Researcher: The target is a putative glucan synthesis protein from Pseudomonadota, perhaps only one domain of it. Here is the target sequence: MSKEPSLGVSEEMIATAESELGLRFPEELRNAWKQYNCNELRGGWRVFPVFDPANPRKTCGSVTYENLKGAWGQEVMAQDLVSIADNGTGNQLVLKVTSGLAEAQVYHWSHETRKLTPWKPGIASIHAAAGRSRANVLRLQKRFANAPSTGGN
And this is the 69-residue starting binder: MITYDELMSIYYAYPNIEIFIRRKGGEPIYVGYASDEELEEFRDKAFVLIAKDEDEFSIYLQYEAVDAR

Backbone model:
């Protein structure tokens, strides 16, 4: 069985999520998912992964699942938004959707007021964080892959 | 040593890696089930690999949290 990393997701996996949601994500977000799928940002924001059948246990809380079945997704989507991250408080990071196209501007969505404010780090910070996480894995994978087993105790 | 962000980057990238973290003398916490509250105290720590085990399907890593410099 393969013990290799699953860093980013394929174009096909992103397109599947888009088809299920009936929308297209911005290119910079799609590129972030291709770099690294299961990311967390400053402030405790968990970027929803695209579901990856090679990593189902760690991607099952996917962008598709959270928008269609998650606690806040149906309410968010009813406002012509799509949620791309949460921080554990009920608040979401969302994109506005117009005619099936999700716009690149990221907004903070308050679960208490349902109001949007621009999220200042922006989509570029999501993309940069994916690159950093990918680089972390590539730099560090040989450390633990080559470490001798200490098991058996 | 690795940072918390580096540790989590590894955890999520590998379908078959399980990671446990602990303070010196403390009980291991499984990262996959830890709440945000349980993980909060570890976010500013550094981590030293103290054990690696494997079975047919998975790699198990245990890290000890230490104060970052």
């Amino acid at each position: 069985m393969s013990k290799e990393p699953s860093l980013g997701v394929s174009e096909e996996m992103i397109a599947t999520a888009e088809s299920e949601l009936g929308l297209r994500f911005p290119e910079e977000l799609r590129n972030a998912w291709k770099q690294y799928n299961c990311n967390e940002l400053r402030g405790g924001w968990r970027v929803f992964p695209v579901f990856d059948p090679a990593n189902p246990r760690k991607t099952c809380g996917s962008v598709t699942y959270e928008n269609l079945k998650g606690a806040w997704g149906q309410e968010v989507m009813a406002q012509d938004l799509v949620s791309i991250a949460d921080n554990g408080t009920g608040n979401q990071l969302v994109l506005k959707v117009t005619s099936g196209l999700a716009e690149a501007q990221v907004y903070h969505w308050s679960h208490e007021t349902r109001k949007l404010t621009p999220w200042k780090p922006g989509i570029a910070s999501i993309h940069a964080a994916a690159g950093r996480s990918r680089a972390n894995v590539l730099r560090l994978q040989k450390r633990f892959a080559n470490a001798p087993s200490t098991g058996g105790n | 040593m690795i940072t918390y962000d580096e540790l989590m980057s590894i955890y999520y990238a590998y379908p078959n890696i399980e990671i446990f973290i602990r303070r010196k003398g403390g009980e291991p916490i499984y990262v996959g089930y830890a709440s945000d509250e349980e993980l909060e105290e570890f976010r500013d720590k550094a981590f030293v690999l103290i054990a690696k085990d494997e079975d047919e399907f998975s790699i198990y890593l245990q890290y000890e949290a230490v104060d970052a410099r």
How does the starting design sit?

Modeller: Its first helix and the loop after it lie between the target's N-terminal loop, the Arg57-Lys58 stretch and the helices from Ser133 to Ala145. Binder Glu6 pairs with target Arg139, Glu18 with Arg57 and Arg43 with Glu40. Binder Ala13 and Tyr14 rest against target Val137, while Lys52, on the second strand, reaches the backbone around target Phe144 to Ala147. Every verdict on binding here rests on a computed estimate of the interface, and the structures are modelled too; nothing is measured.

Researcher: That design is the first reference. Take p.Met1Asp/p.Tyr11Asp/p.Asp36Tyr, which touches the first residue, helix 1 and helix 2.

Modeller: This mutant ranks lower, so the reference stands. Binder Tyr11 packs on target Lys58 and bonds to it through its backbone; Asp11 instead forms salt bridges with target Arg57 and Lys58. Asp36 gives up its salt bridge with target Arg46, and Tyr36 lies on Pro56 and Arg57. Met1 has only a marginal contact to lose. The whole pose differs, so the new charge pairing probably doesn't make up for the old arrangement, but the three swaps can't be separated.

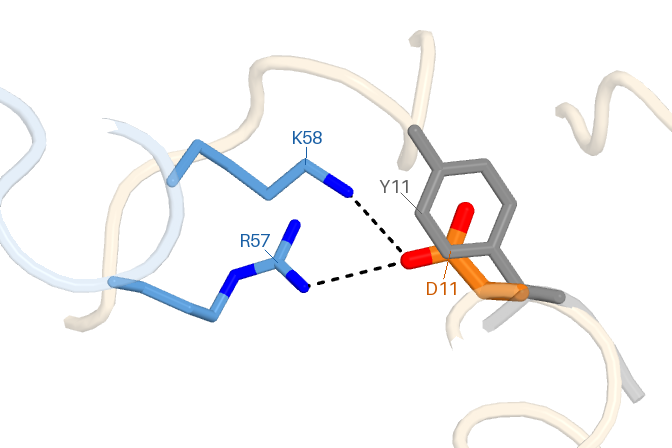
p.Tyr11Asp with the binder's old side chain in gray, the new one in orange and target Arg57 and Lys58 in blue. These views use one predicted model apiece and draw its polar contacts as dashes; a bond that most other predictions lack is treated as absent in the text.

Researcher: Now p.Met1His/p.Tyr11Lys/p.Ala13Leu, with two swaps on helix 1.

Modeller: It is expected to be a much weaker binder, and is set aside. The model finds no placement it trusts, so the new contacts can't be read. At stake are Tyr11's contacts with target Lys58, and Ala13's packing on Val137 and backbone bond with Ser6. Lys11 would put a positive charge beside target Lys58, a likely repulsion, though the larger Leu13 could equally be to blame.

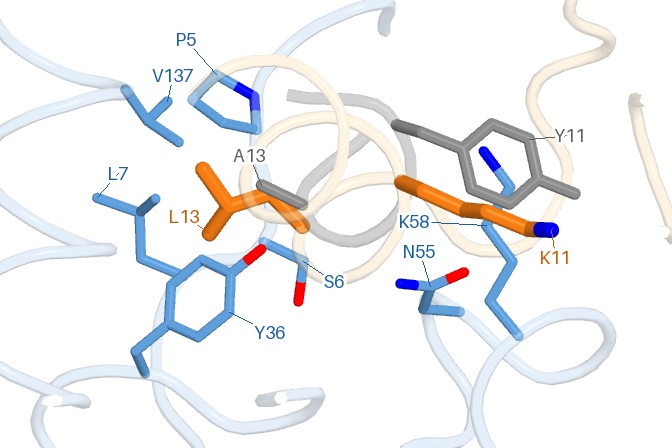
p.Ala13Leu and p.Tyr11Lys on the earlier pose, near target residues including Ser6, Lys58 and Val137.

Researcher: What about p.Ile10Val/p.Tyr11Met/p.Lys52Met, across helix 1 and strand 2?

Modeller: Binding is predicted to be badly impaired; the reference is unchanged. Again no placement is reliable. In the reference, Ile10 packs on target Leu140 and Phe144, Tyr11 on Lys58, and Lys52's side chain bonds to the backbone of Phe144, Ala145 and Ala147. Methionine has no charged amine to replace that last set, a plausible part of the loss, but not one this trio isolates.

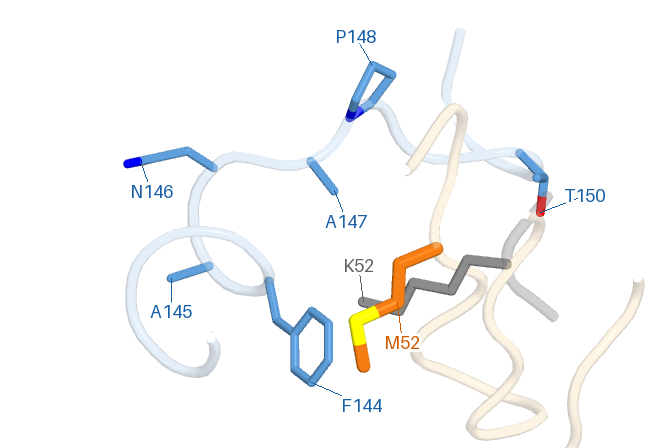
p.Lys52Met beside the target's Phe144 to Pro148 stretch and Thr150.

Researcher: A single swap next: p.Ala13Ser, in the middle of helix 1.

Modeller: This one ranks lower and isn't kept. Ala13 packs on target Val137 and shares a backbone bond with Ser6; Ser13 has no steady contact, and the binder settles in a different pose. The added hydroxyl is small but polar, and may suit the greasy side of Val137 less well.

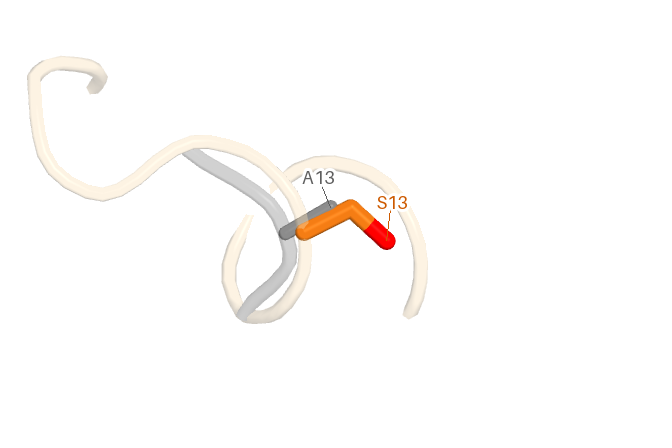
p.Ala13Ser, with the old binder laid onto the new pose and no target residue close enough to draw.

Researcher: And p.Tyr11Phe, which removes only a hydroxyl?

Modeller: Small as it is, the swap is predicted to impair binding severely, so Tyr11 stays. No dependable pose emerges. Tyr11's listed contacts are packing on target Lys58 and a backbone bond to it, and neither obviously needs the hydroxyl. The inference is that this polar group matters, but the contacts don't show how.

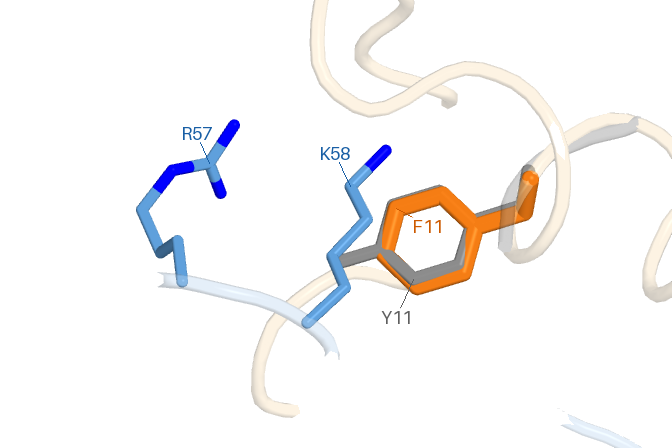
p.Tyr11Phe on the earlier pose, with target Arg57 and Lys58.

Researcher: Try p.Ile2Thr/p.Tyr12Ala/p.Leu61Val, spread over the N-terminal loop, helix 1 and strand 3.

Modeller: The mutant ranks far lower, and the reference holds. Ile2 loses its packing on target Leu140. Tyr12 loses Cys38, Lys58 and its backbone bond to Asn55, and Val61 keeps only a marginal touch on Phe144. The pose shifts, and the Arg43 salt bridge with target Glu40 goes too. All three new side chains are smaller, so lost contact area is a reasonable guess, shared among them.

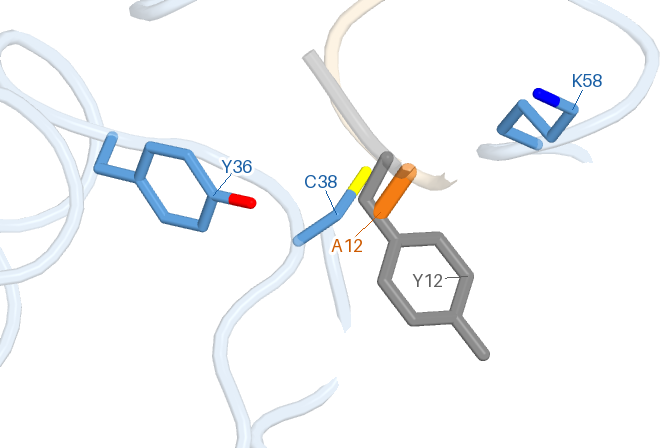
p.Tyr12Ala near target Tyr36, Cys38 and Lys58.

Researcher: Then p.Pro15Ser alone, in the loop after helix 1.

Modeller: Expect a weaker binder; proline is retained. Pro15 packs on target Ser6, Ala54 and Asn55, whereas Ser15 keeps only Asn55. Binder Asn16 gains packing on target Lys3, but Ile2 loses Leu140 and Lys52 loses a backbone bond to Ser149. Serine's smaller, more polar side chain probably covers less of this spot.

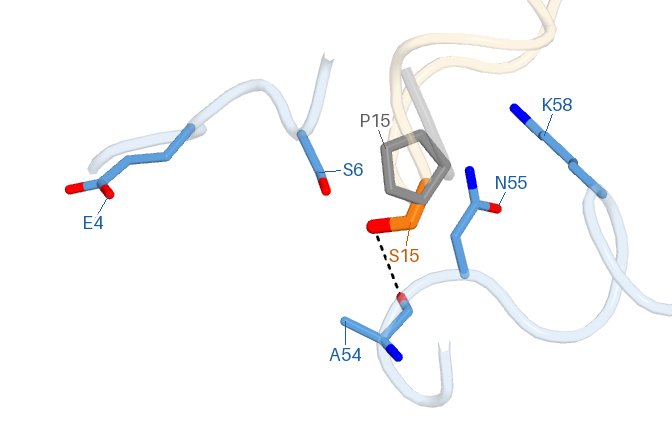
p.Pro15Ser beside target Glu4, Ser6, Ala54, Asn55 and Lys58.

Researcher: How does p.Lys52Pro do on strand 2?

Modeller: Much worse: it is predicted to impair binding heavily, and is dropped. Lys52 uses its side chain to bond to the target backbone at Phe144, Ala145 and Ala147, and its own backbone to bond to Ser149 and Thr150. Proline has neither the amine nor a backbone N-H, which likely explains why no trustworthy pose appears.

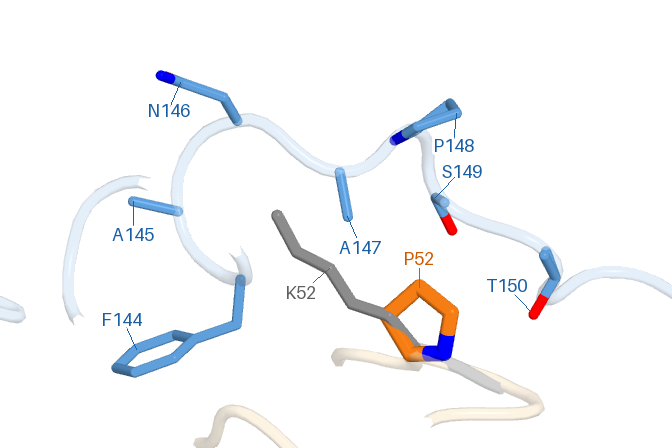
p.Lys52Pro on the earlier pose, along the target's Phe144 to Thr150 stretch.

Researcher: Next, p.Asp5Ser/p.Glu6Gln/p.Ile50Ala, two on helix 1 and one on strand 2.

Modeller: It ranks lower than the reference, which remains in place. Glu6 packs on target Asn136 and Leu140 and pairs with Arg139; Gln6 holds none of these. Asp5 has no steady contact before or after, and residue 50 only grazes target Thr150 either way. The pose is different. Glutamine is neutral and can't keep a salt bridge, a likely contributor, though the swaps come together.

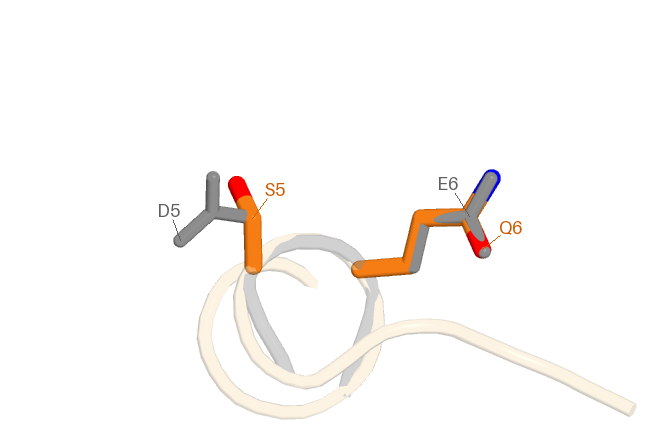
p.Glu6Gln and p.Asp5Ser, with the old binder laid onto the new pose and no target residue near enough to draw.

Researcher: Now p.Asp53Ile, one step along strand 2 from Lys52.

Modeller: This swap is predicted to improve binding, and the mutant becomes the new reference. Oddly, Asp53 gives up a side-chain bond to the backbone of target Gly151, and Ile53 finds no steady contact. Elsewhere, Ile10 gains Val137, Asn16 gains Lys3 and Lys52 gains Ser149, while Ile2 loses Leu140, Tyr14 loses Phe144 and Lys52 loses its bond to Ala145. That mixed exchange doesn't explain the gain.

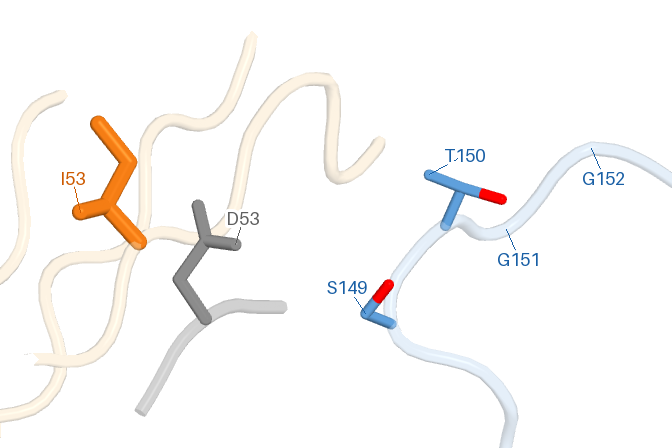
p.Asp53Ile near target Ser149, Thr150, Gly151 and Gly152.

Researcher: On that new reference, p.Pro15Ala/p.Glu18Ser/p.Leu49Met?

Modeller: It is expected to be a far weaker binder, so p.Asp53Ile alone carries on. No pose is reliable. Pro15 packs on target Asn55, Glu18 pairs with Arg57, and Leu49 has no steady contact. Serine carries no charge to hold Arg57, which may count for much of the drop, but Pro15 changes as well.

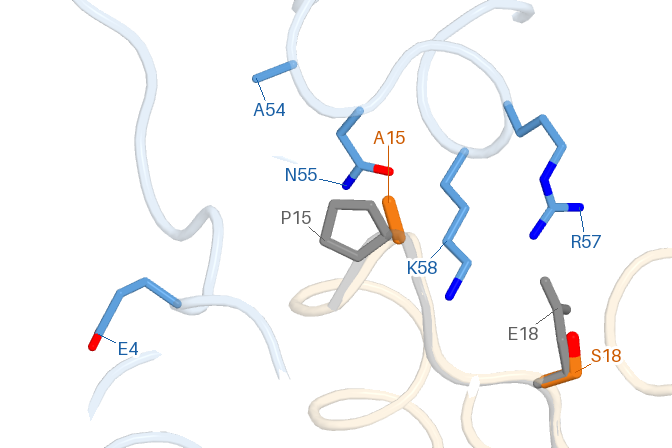
p.Pro15Ala and p.Glu18Ser on the earlier pose, by target residues including Asn55 and Arg57.

Researcher: And p.Ser9Ala/p.Arg43Lys/p.Leu49Tyr, on helix 1, helix 2 and strand 2?

Modeller: Far lower in the ranking, and not adopted. Ser9 bonds through its side chain to target Ser133 and Asn136 and through its backbone to Tyr36; Ala9 keeps nothing steady. Lys43, though still positive, loses the salt bridge with target Glu40, and residue 49 has no steady contact either way. The pose shifts. Alanine has no hydroxyl to bond with, a probable part of the loss.

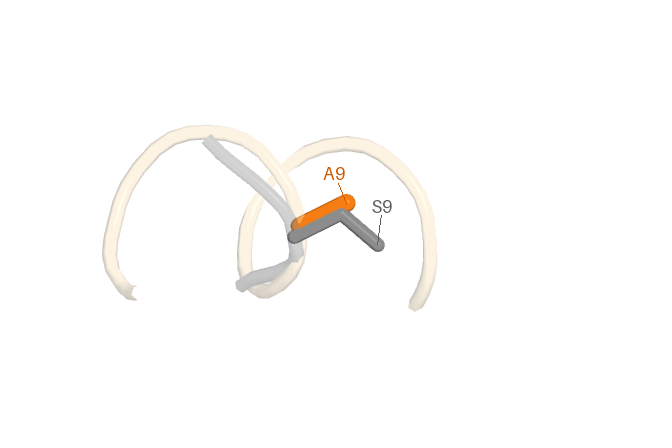
p.Ser9Ala, with the old binder laid onto the new pose and no target residue close enough to draw.

Researcher: Consider p.Pro15Phe/p.Glu18His/p.Glu54Asn, in the loop and on strands 1 and 2.

Modeller: Binding is predicted to suffer greatly, and the reference doesn't move. Phe15 leaves target Asn55 for Glu40 and Arg46. His18 swaps the Arg57 salt bridge for a faint touch on Tyr36 and Val137, and Asn54 loses Glu54's bond to the backbone of Met1. With the pose changed, the bulk of phenylalanine and the lost negative charges are both plausible causes.

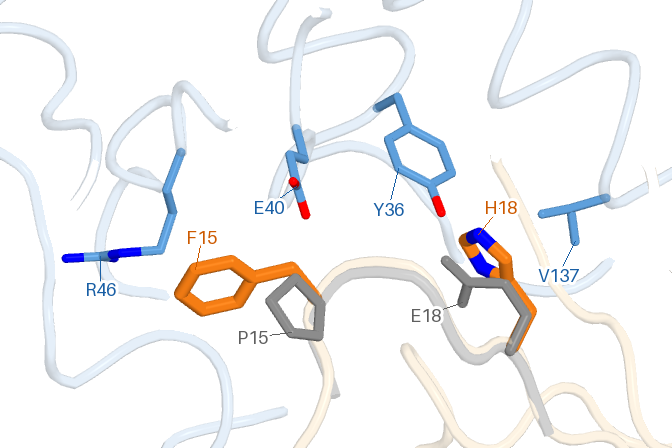
p.Pro15Phe and p.Glu18His near target Tyr36, Glu40, Arg46 and Val137.

Researcher: Does p.Ala13Ser fare differently now that Ile53 is in place?

Modeller: It ranks far lower, a bigger drop than on the starting design, and Ala13 is kept. The contacts tell the same story: target Val137 and the backbone bond with Ser6 are lost, and the pose changes. The added polarity remains the likeliest reason.

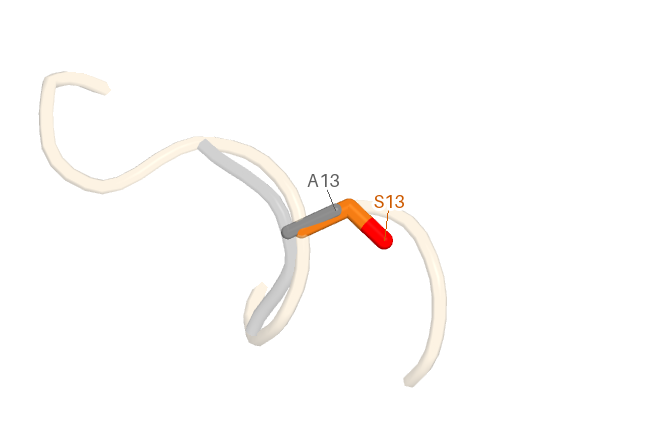
p.Ala13Ser in the newer background, with the old binder laid onto the new pose and no target residue near enough to draw.

Researcher: What of p.Asp5Asn, near the start of helix 1?

Modeller: A much weaker binder is expected, so the reference keeps Asp5. Its own contact is just a light touch on target Asn136, which Asn5 lacks. The pose shifts, and Ser9 loses its packing on Ser133 and its bond to Asn136, while Ile10 loses Val137. The swap removes a negative charge, which may matter, but such thin contacts don't account for so large a drop.

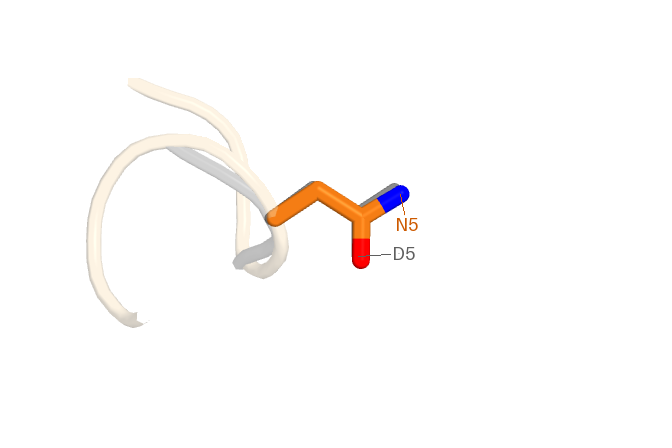
p.Asp5Asn, with the old binder laid onto the new pose and no target residue within drawing distance.

Researcher: Now p.Ile10Leu/p.Tyr14Phe/p.Asp36Val, on helix 1, the loop after it and helix 2.

Modeller: Together these are predicted to improve binding, and the mutant becomes the reference. Leu10 keeps target Val137 and Leu140 and adds Phe144. Phe14 keeps Glu4, Pro5 and its backbone bond to Lys58, trading Val137 for Gln141 and Phe144. Val36 packs on Asn87 where Asp36 bonds to the backbone of Gly88, and Asn16 loses Lys3. More greasy contact around Phe144 is a fair inference, but no swap earns the credit alone.

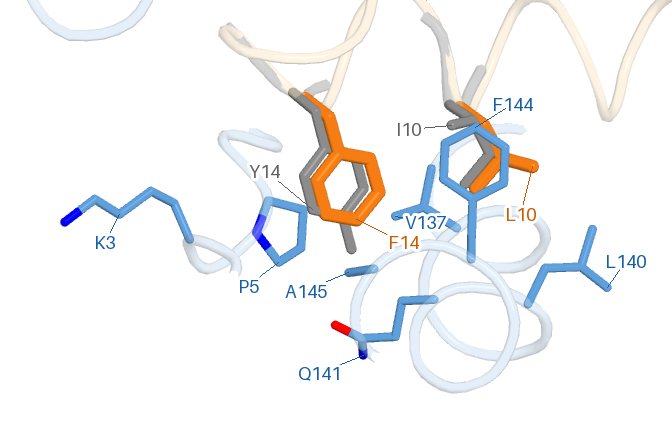
p.Tyr14Phe and p.Ile10Leu among target residues including Val137, Leu140, Gln141 and Phe144.

Researcher: And p.Pro15Leu/p.Lys52Gln/p.Tyr63Lys on top of that?

Modeller: That mutant ranks far lower and is rejected. Its pose can't be trusted. Pro15 packs on target Ser6 and Asn55, Lys52 bonds to the backbone of Ala147 and packs on Ser149, and Tyr63 packs on Phe144. Replacing an aromatic ring with a charged chain beside Phe144 probably hurts, though all three swaps are suspects.

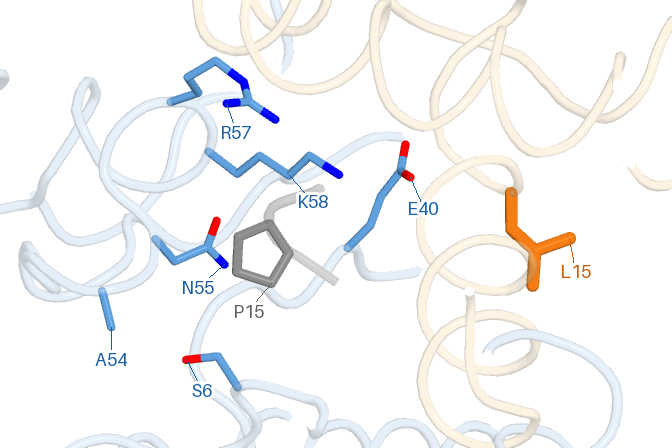
p.Pro15Leu on the earlier pose, near target residues including Ser6, Glu40, Asn55 and Lys58.

Researcher: So which design finishes on top?

Modeller: The one carrying p.Ile10Leu/p.Tyr14Phe/p.Asp36Val/p.Asp53Ile, which is predicted to bind far better than the start. Final sequence: MITYDELMSLYYAFPNIEIFIRRKGGEPIYVGYASVEELEEFRDKAFVLIAKIEDEFSIYLQYEAVDAR

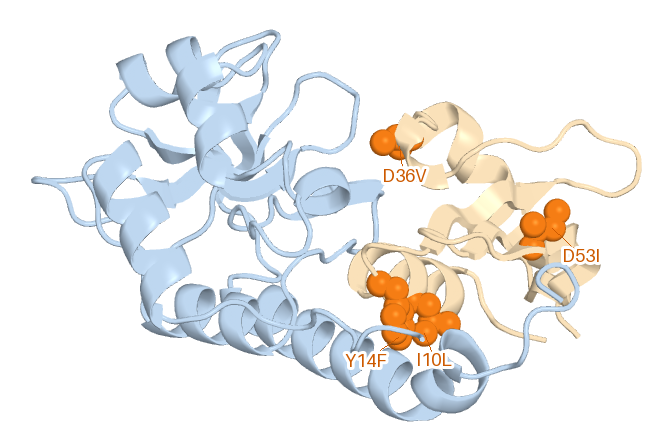
The whole final complex, with the target pale blue, the binder pale orange and the side chains that differ from the start as orange spheres.

Researcher: What does this target want from a binder?

Modeller: The predictions favor a greasy, partly aromatic cluster around target Phe144, with Leu10, Phe14, Ile17, Ile19, Leu61 and Tyr63 all touching it. Position 11 wants tyrosine: even phenylalanine alone ranks far lower. Position 13 wants alanine, since serine fails in both backgrounds. Proline suits position 15; serine alone is worse, and alanine, phenylalanine and leucine appear only in losing combinations.

Lysine suits position 52, where proline alone is very costly and methionine and glutamine fail in company. Asp5 is best left alone, for reasons the contacts don't reveal. Keeping Glu6 for target Arg139, Glu18 for Arg57, Arg43 for Glu40 and Ser9 for Ser133 and Asn136 looks prudent, though each was changed only alongside others. Not every polar contact is worth defending: giving up Asp53's bond to Gly151 goes with a better prediction. What to avoid is polarity against Val137, lost charge pairs, and proline where the strand's backbone bonds to the target.